# Side-chain replacements in a nanobody directed at the molybdopterin synthase sulfur carrier subunit

The target is the sulfur carrier subunit of molybdopterin synthase from Gammaproteobacteria, a small protein that supplies sulfur for molybdenum cofactor biosynthesis.

Target sequence: MHQTIEITVHYFAKLRDLTNKEKESIEIAIESTPKDIYKQLNEMYGLPDNPNLKIAINDSFASWESELQDKDKLVFIPPVTGG

The binder is a 126-residue nanobody (VHH), which initially has no reliably modelled position on the target.

Starting sequence: QVQLQESGGGLVQAGGSLRLSCAASGNIDSIIAMGWYRQAPGKERELVASIFKKVIFIYADSVKGRFTISRDNAKNTVYLQMNSLKPEDTAVYYCAARSKGYRFRRAEEPGSYNYWGQGTQVTVSS

Backbone model:
Amino acid sequence: MHQTIEITVHYFAKLRDLTNKEKESIEIAIESTPKDIYKQLNEMYGLPDNPNLKIAINDSFASWESELQDKDKLVFIPPVTGG
Amino acid sequence: QVQLQESGGGLVQAGGSLRLSCAASGNIDSIIAMGWYRQAPGKERELVASIFKKVIFIYADSVKGRFTISRDNAKNTVYLQMNSLKPEDTAVYYCAARSKGYRFRRAEEPGSYNYWGQGTQVTVSS
């Protein structure tokens, strides 16, 4: 089945540098999680394989397994602390 | 090591529909993205639509709402359903694929794809 939603992805710090974008709108398959999306963005742009990132959906911290809805804002937030 | 075979092009009246198919063979497990590009005479090849592992779908603004990309994993085939065709859609349409580990900064650029089909002509008459 072909159902998709449109979301806006925001990139900060190193992710903005690697993508050369502050944000972008993409269509994603329904039931896609932030984890699924990041895996594909990693392959698209060469992002870090296992990042210590946090994510936010519509300005609230969220799980990598969260459900996304049409027009959601997904933000990948790089860590401020060293590993 | 990946071969792409397009089909479905042809002549159609404005307002009509066509469905393009692109069958992939060879080392298909390595493919992370497939898509369609088009090139009209005297113009650069441009993205029409692409699909990344059935998760991310990208469309050119000029085709949003009219074209739909889909993938049948069992047949390793990508489709482009083209509805409400306009004369401006006249071009050679190329299937493209990107393998795992082939990295490029801008996913929408033709240089992000390392396998290409030979192209199929789509002509939309008024």

The site comprises target strand residues Thr4 and Glu24 to Ala29, helical residues between Asp36 and Tyr45, and loop residues His2, Ser32 and Gly46. Numbering is sequential along each chain and follows no antibody scheme.

All structures and outcomes here come from computation, and none from an assay. Each variant makes one replacement in the baseline, the best design up to that point.

## 1. Variant K53G

A first look at K53G, in CDR2, suggests that it helps predicted binding. The nanobody now takes up a defined position, with the backbone of Gly53 hydrogen-bonded to target Gln40. Removing the long lysine side chain may let the main chain approach the helix, or allow a turn that glycine adopts more easily. This variant becomes the baseline.

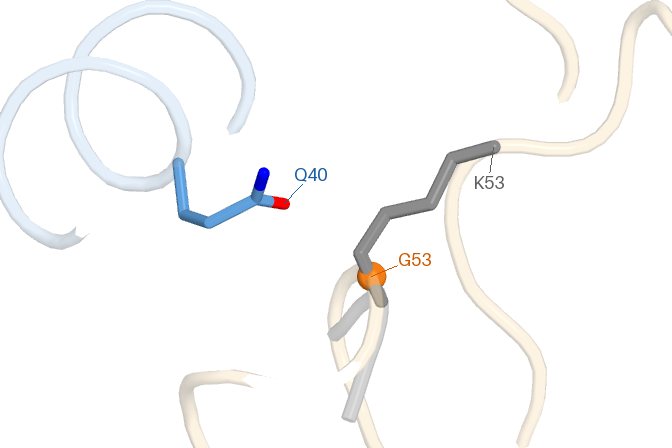
K53G beside target Gln40, with the old side chain gray, the new one orange and target residues blue, as in all close-ups. Each close-up shows one of several predicted models, with close polar atoms joined by dashes; a bond that most other predictions lack is treated as absent in the text.

## 2. Variant V55N

With V55N in CDR2, predicted binding deteriorates sharply relative to the baseline. Binder Val55 rests against target Asp36, Ile37 and Gln40 and forms a main-chain hydrogen bond with Ala29. With asparagine, the complex can no longer be modelled reliably. A polar amide is probably a poor substitute for a branched hydrocarbon next to Ile37, and Val55 stays.

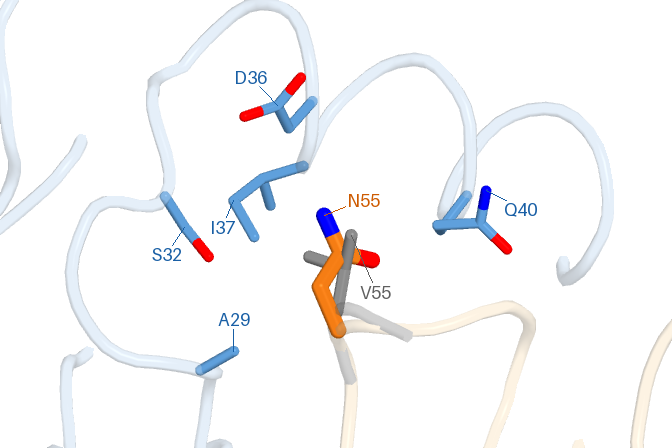
V55N with target Ala29, Ser32, Asp36, Ile37 and Gln40.

## 3. Variant R105D

Grafting R105D onto the baseline improves its predicted grip on the target. Arg105, in CDR3, has no persistent contact with the target, whereas Asp105 grazes target Met44. So light a contact hardly explains the gain, although the shorter, oppositely charged side chain may change how this arginine-rich loop settles. The replacement is carried forward alongside K53G.

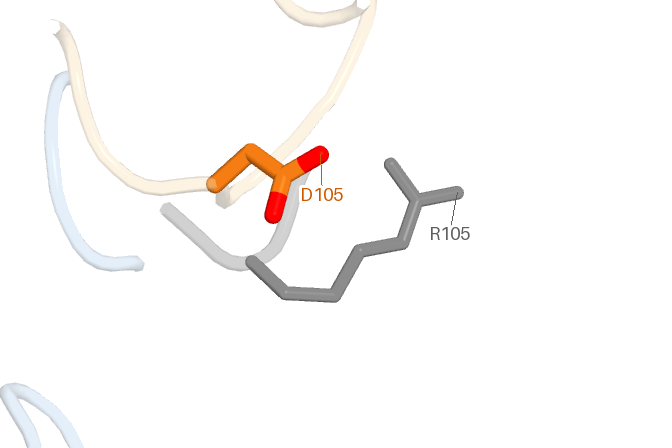
R105D, with no target residue near enough to be drawn.

## 4. Variant K100D

The K100D variant's predicted affinity for the target decreases. Neither lysine nor aspartate at this CDR3 position makes a lasting contact, so the contacts offer no explanation. Target Glu43 lies nearby, and exchanging a positive charge for a negative one could be unfavorable at that range. The baseline keeps Lys100.

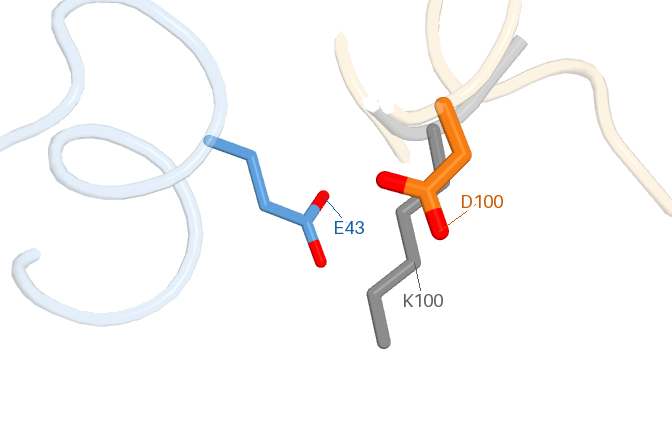
K100D with target Glu43.

## 5. Variant I58Q

According to the model, binding moves downward after I58Q. Binder Ile58, in CDR2, lightly brushes target Met44, while glutamine keeps no regular contact with the target. The lost contact is small, but a nonpolar side chain plausibly suits the edge of the methionine better than an amide does. Isoleucine is retained.

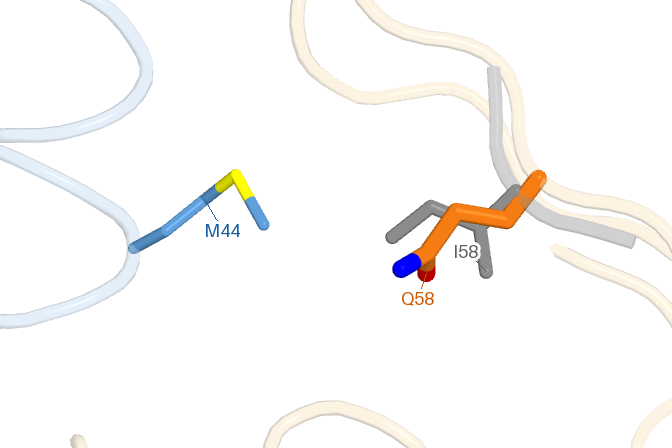
I58Q with target Met44.

## 6. Variant G101A

When G101A is tried in CDR3, modelled binding drops. Neither the glycine nor the alanine engages the target consistently, so no direct contact accounts for the result. An added methyl group restricts the backbone angles available, and the loop may depend on the freedom that glycine gives. The baseline is unchanged.

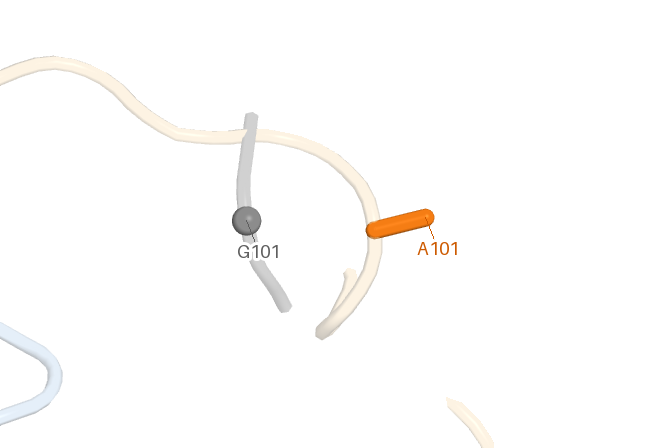
G101A, with no target residue within drawing distance.

## 7. Variant G53V

G53V appears to hurt predicted binding severely. The backbone hydrogen bond from binder Gly53 to target Gln40 gives way to a complex with no dependable arrangement, as with the original lysine. Since a long charged side chain and a compact nonpolar one both have this result, the likely requirement is glycine's small size or backbone freedom. Gly53 remains.

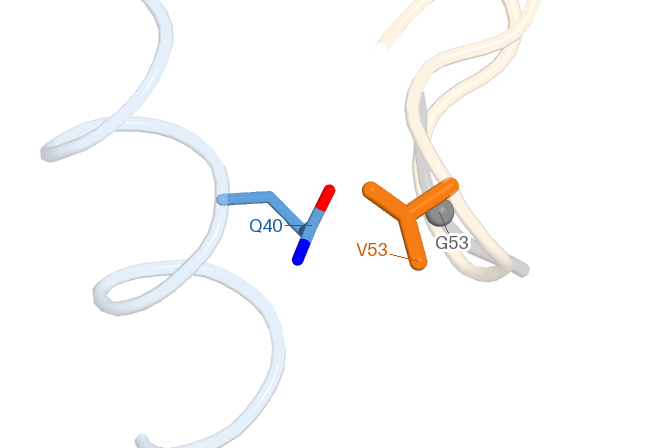
G53V with target Gln40.

## 8. Variant I56H

For I56H, binding is predicted to deteriorate greatly. Binder Ile56, in CDR2, nestles among target Ile26, Gln40, Leu41 and Met44, a largely hydrophobic patch where strand meets helix. With histidine, the model finds no convincing placement for the nanobody. A flat, polar ring probably matches neither the shape nor the chemistry of this patch, and the replacement is discarded.

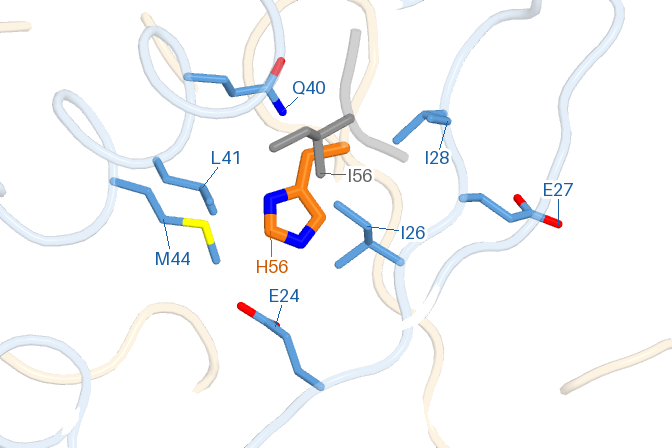
I56H with target Glu24, Ile26, Glu27, Ile28, Gln40, Leu41 and Met44.

## 9. Variant I58E

Introducing I58E greatly loosens the baseline's predicted grip. The light contact between binder Ile58 and target Met44 disappears along with any reliable docking. Both polar replacements at this position therefore fare worse than isoleucine, and the charged one more so. A carboxylate may be costly to shield from water and unwelcome near an already acidic surface. Ile58 is kept.

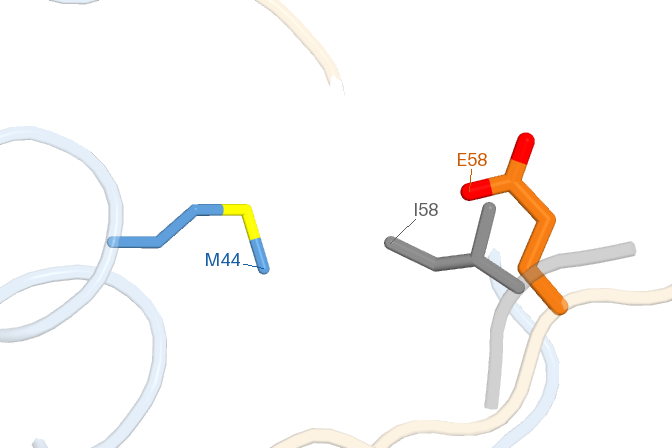
I58E with target Met44.

## 10. Variant F57M

The computed affinity of the F57M variant decreases. Binder Phe57, in CDR2, lies against target Thr4, Glu27 and Ala29, and its main chain hydrogen-bonds to that of Glu27. Methionine preserves this bond and the contacts with Thr4 and Glu27, but touches Ile28 in place of Ala29. A rigid, broad ring seems to cover the strands better than a flexible chain, and Phe57 stays.

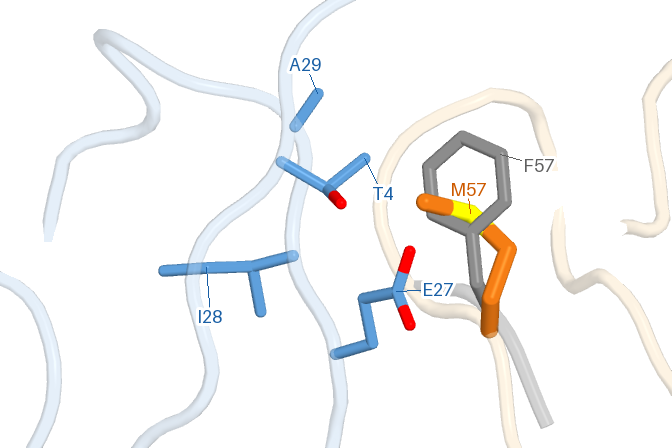
F57M with target Thr4, Glu27, Ile28 and Ala29.

## 11. Variant R98S

After R98S, modelled binding moves steeply downward. Arg98, in CDR3, donates a hydrogen bond to the backbone of target Met44, while the much shorter serine makes no stable contact. Binder Ile56 also loses its contact with Met44, and binder Phe104 gains one. The arginine may thus help to position both loops around the end of the helix, and it is retained.

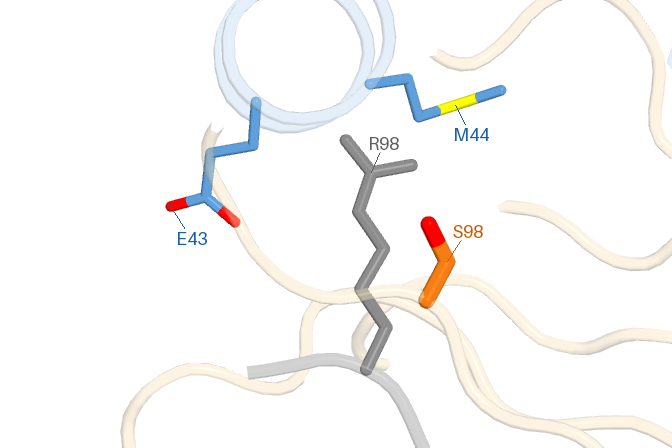
R98S with target Glu43 and Met44.

## 12. Variant K54N

With K54N in CDR2, binding rises in the model. Lysine and asparagine alike only skim target Ala29, but binder Phe57 gains a contact with target His2. The benefit may be indirect, since asparagine is well suited to tight turns and could adjust how CDR2 lies along the strand. K54N joins K53G and R105D in the baseline.

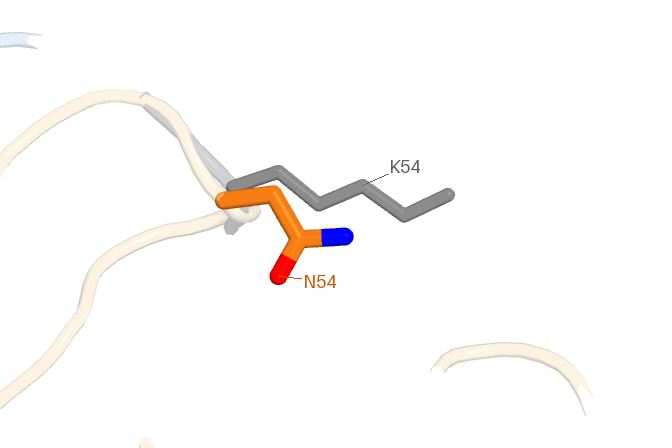
K54N, with no target residue close enough to appear.

## 13. Variant F104P

F104P, in CDR3, seems to hurt predicted binding. Binder Phe104 leans on target Tyr45 and Gly46, whereas proline merely grazes Met44. Binder Asp105 loses a main-chain hydrogen bond with Met44, and binder Arg106 loses both a salt bridge with Glu24 and a hydrogen bond to the Ser25 backbone.

New contacts form from binder Arg98 to the target Glu43 backbone, from Ala107 to target Met44 and, as a salt bridge, from Glu108 to target Lys21. They apparently do not compensate for a rearranged loop, and Phe104 is kept.

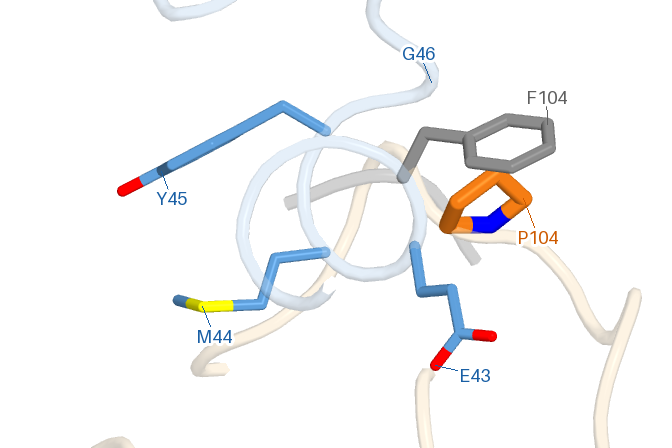
F104P with target Glu43, Met44, Tyr45 and Gly46.

## 14. Variant G101A

Relative to the baseline that now includes Asn54, G101A makes predicted binding deteriorate sharply. Position 101 again has no sustained target contact with either residue. However, binder Asp105 loses its backbone bond to target Met44, and Arg106 its links to target Glu24 and Ser25, while Arg98 gains a hydrogen bond to the target Glu43 backbone. These distant changes support a role for glycine in shaping CDR3. Gly101 remains.

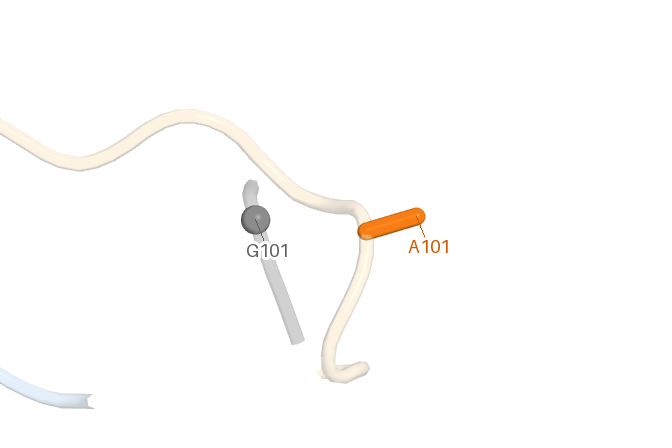
G101A in the Asn54 background, with no target residue near enough to be shown.

## 15. Variant F104W

Placing F104W in the baseline greatly weakens its expected hold on the target. Although larger than phenylalanine, tryptophan only brushes target Tyr45 and gives up Gly46. Binder Arg98 gains a hydrogen bond to the target Met44 backbone, but the bonds from Asp105 to Met44 and from Arg106 to Glu24 and Ser25 are lost. Aromatic character alone is apparently insufficient, perhaps because the indole displaces the loop. The variant is set aside.

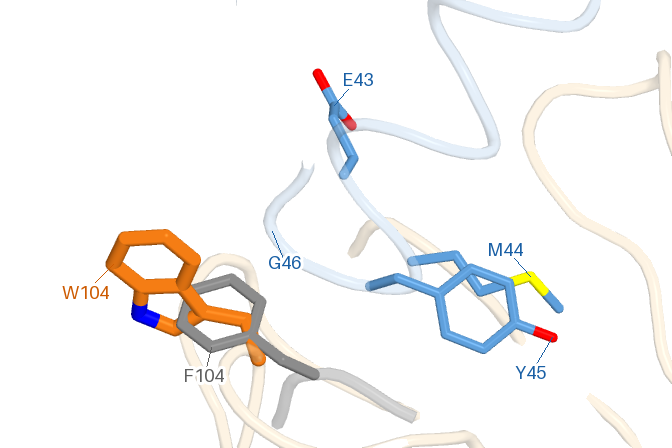
F104W with target Glu43, Met44, Tyr45 and Gly46.

## 16. Variant F104I

The F104I variant's modelled affinity decreases. Isoleucine keeps the contact with target Tyr45 but not Gly46, and binder Arg98 now lies against target Met44 and hydrogen-bonds to its backbone. Binder Asp105 loses its main-chain bond with Met44, while Arg106 loses its Ser25 bond and Met44 contact but keeps its salt bridge. All three replacements of Phe104 disturb these neighbors, suggesting that its particular shape holds them in place. Phenylalanine stays.

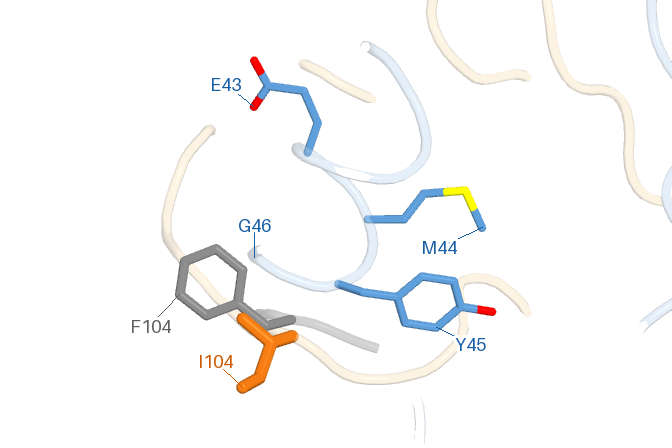
F104I with target Glu43, Met44, Tyr45 and Gly46.

## What the target wants from a binder

The best design is variant 12, which carries K53G, K54N and R105D. It is predicted to bind far better than the starting nanobody, with moderate confidence in the modelled interface.

Final sequence: QVQLQESGGGLVQAGGSLRLSCAASGNIDSIIAMGWYRQAPGKERELVASIFGNVIFIYADSVKGRFTISRDNAKNTVYLQMNSLKPEDTAVYYCAARSKGYRFDRAEEPGSYNYWGQGTQVTVSS

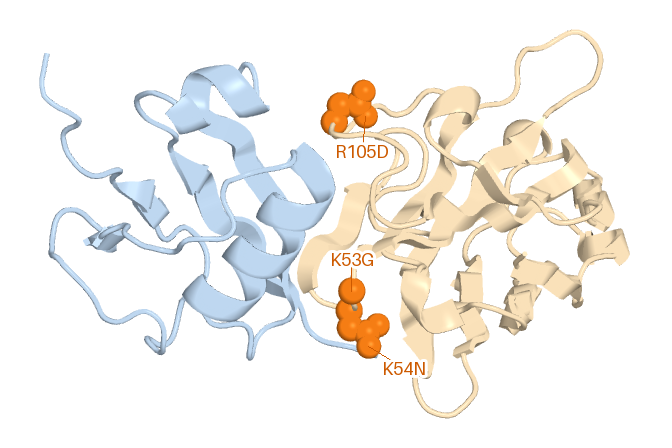
The final complex, with the target pale blue, the binder pale orange and side chains that differ from the start as orange spheres.

The predictions favor a CDR2 that pairs with the target strand, through backbone bonds from Val55 to Ala29 and from Phe57 to Glu27, while presenting nonpolar side chains. They prefer valine at 55 against target Ile37, isoleucine at 56 among Ile26, Leu41 and Met44, phenylalanine at 57 across the strands and isoleucine at 58. Glycine at 53 and asparagine at 54 suit the preceding turn. Binder Ile32, Phe52 and Tyr59, which are not varied, add contacts with target Glu43, Met44 and Glu27 respectively.

In CDR3, the predictions favor phenylalanine at 104 against target Tyr45 and Gly46, and aspartate over arginine at 105, whose backbone bonds to Met44. Arg106, also untested, reaches target Glu24, Ser25, Met44 and Tyr45. Arg98, Lys100 and Gly101 are worth preserving even though they make no steady contact in the final model.

The modelled results argue against polar residues at 55, 56 and 58, bulk at 53, and changes that reshape CDR3 at 101 or 104. They also discourage removing positive charge indiscriminately: each retained replacement removes a lysine or arginine, yet doing so at 98 or 100 lowers predicted binding.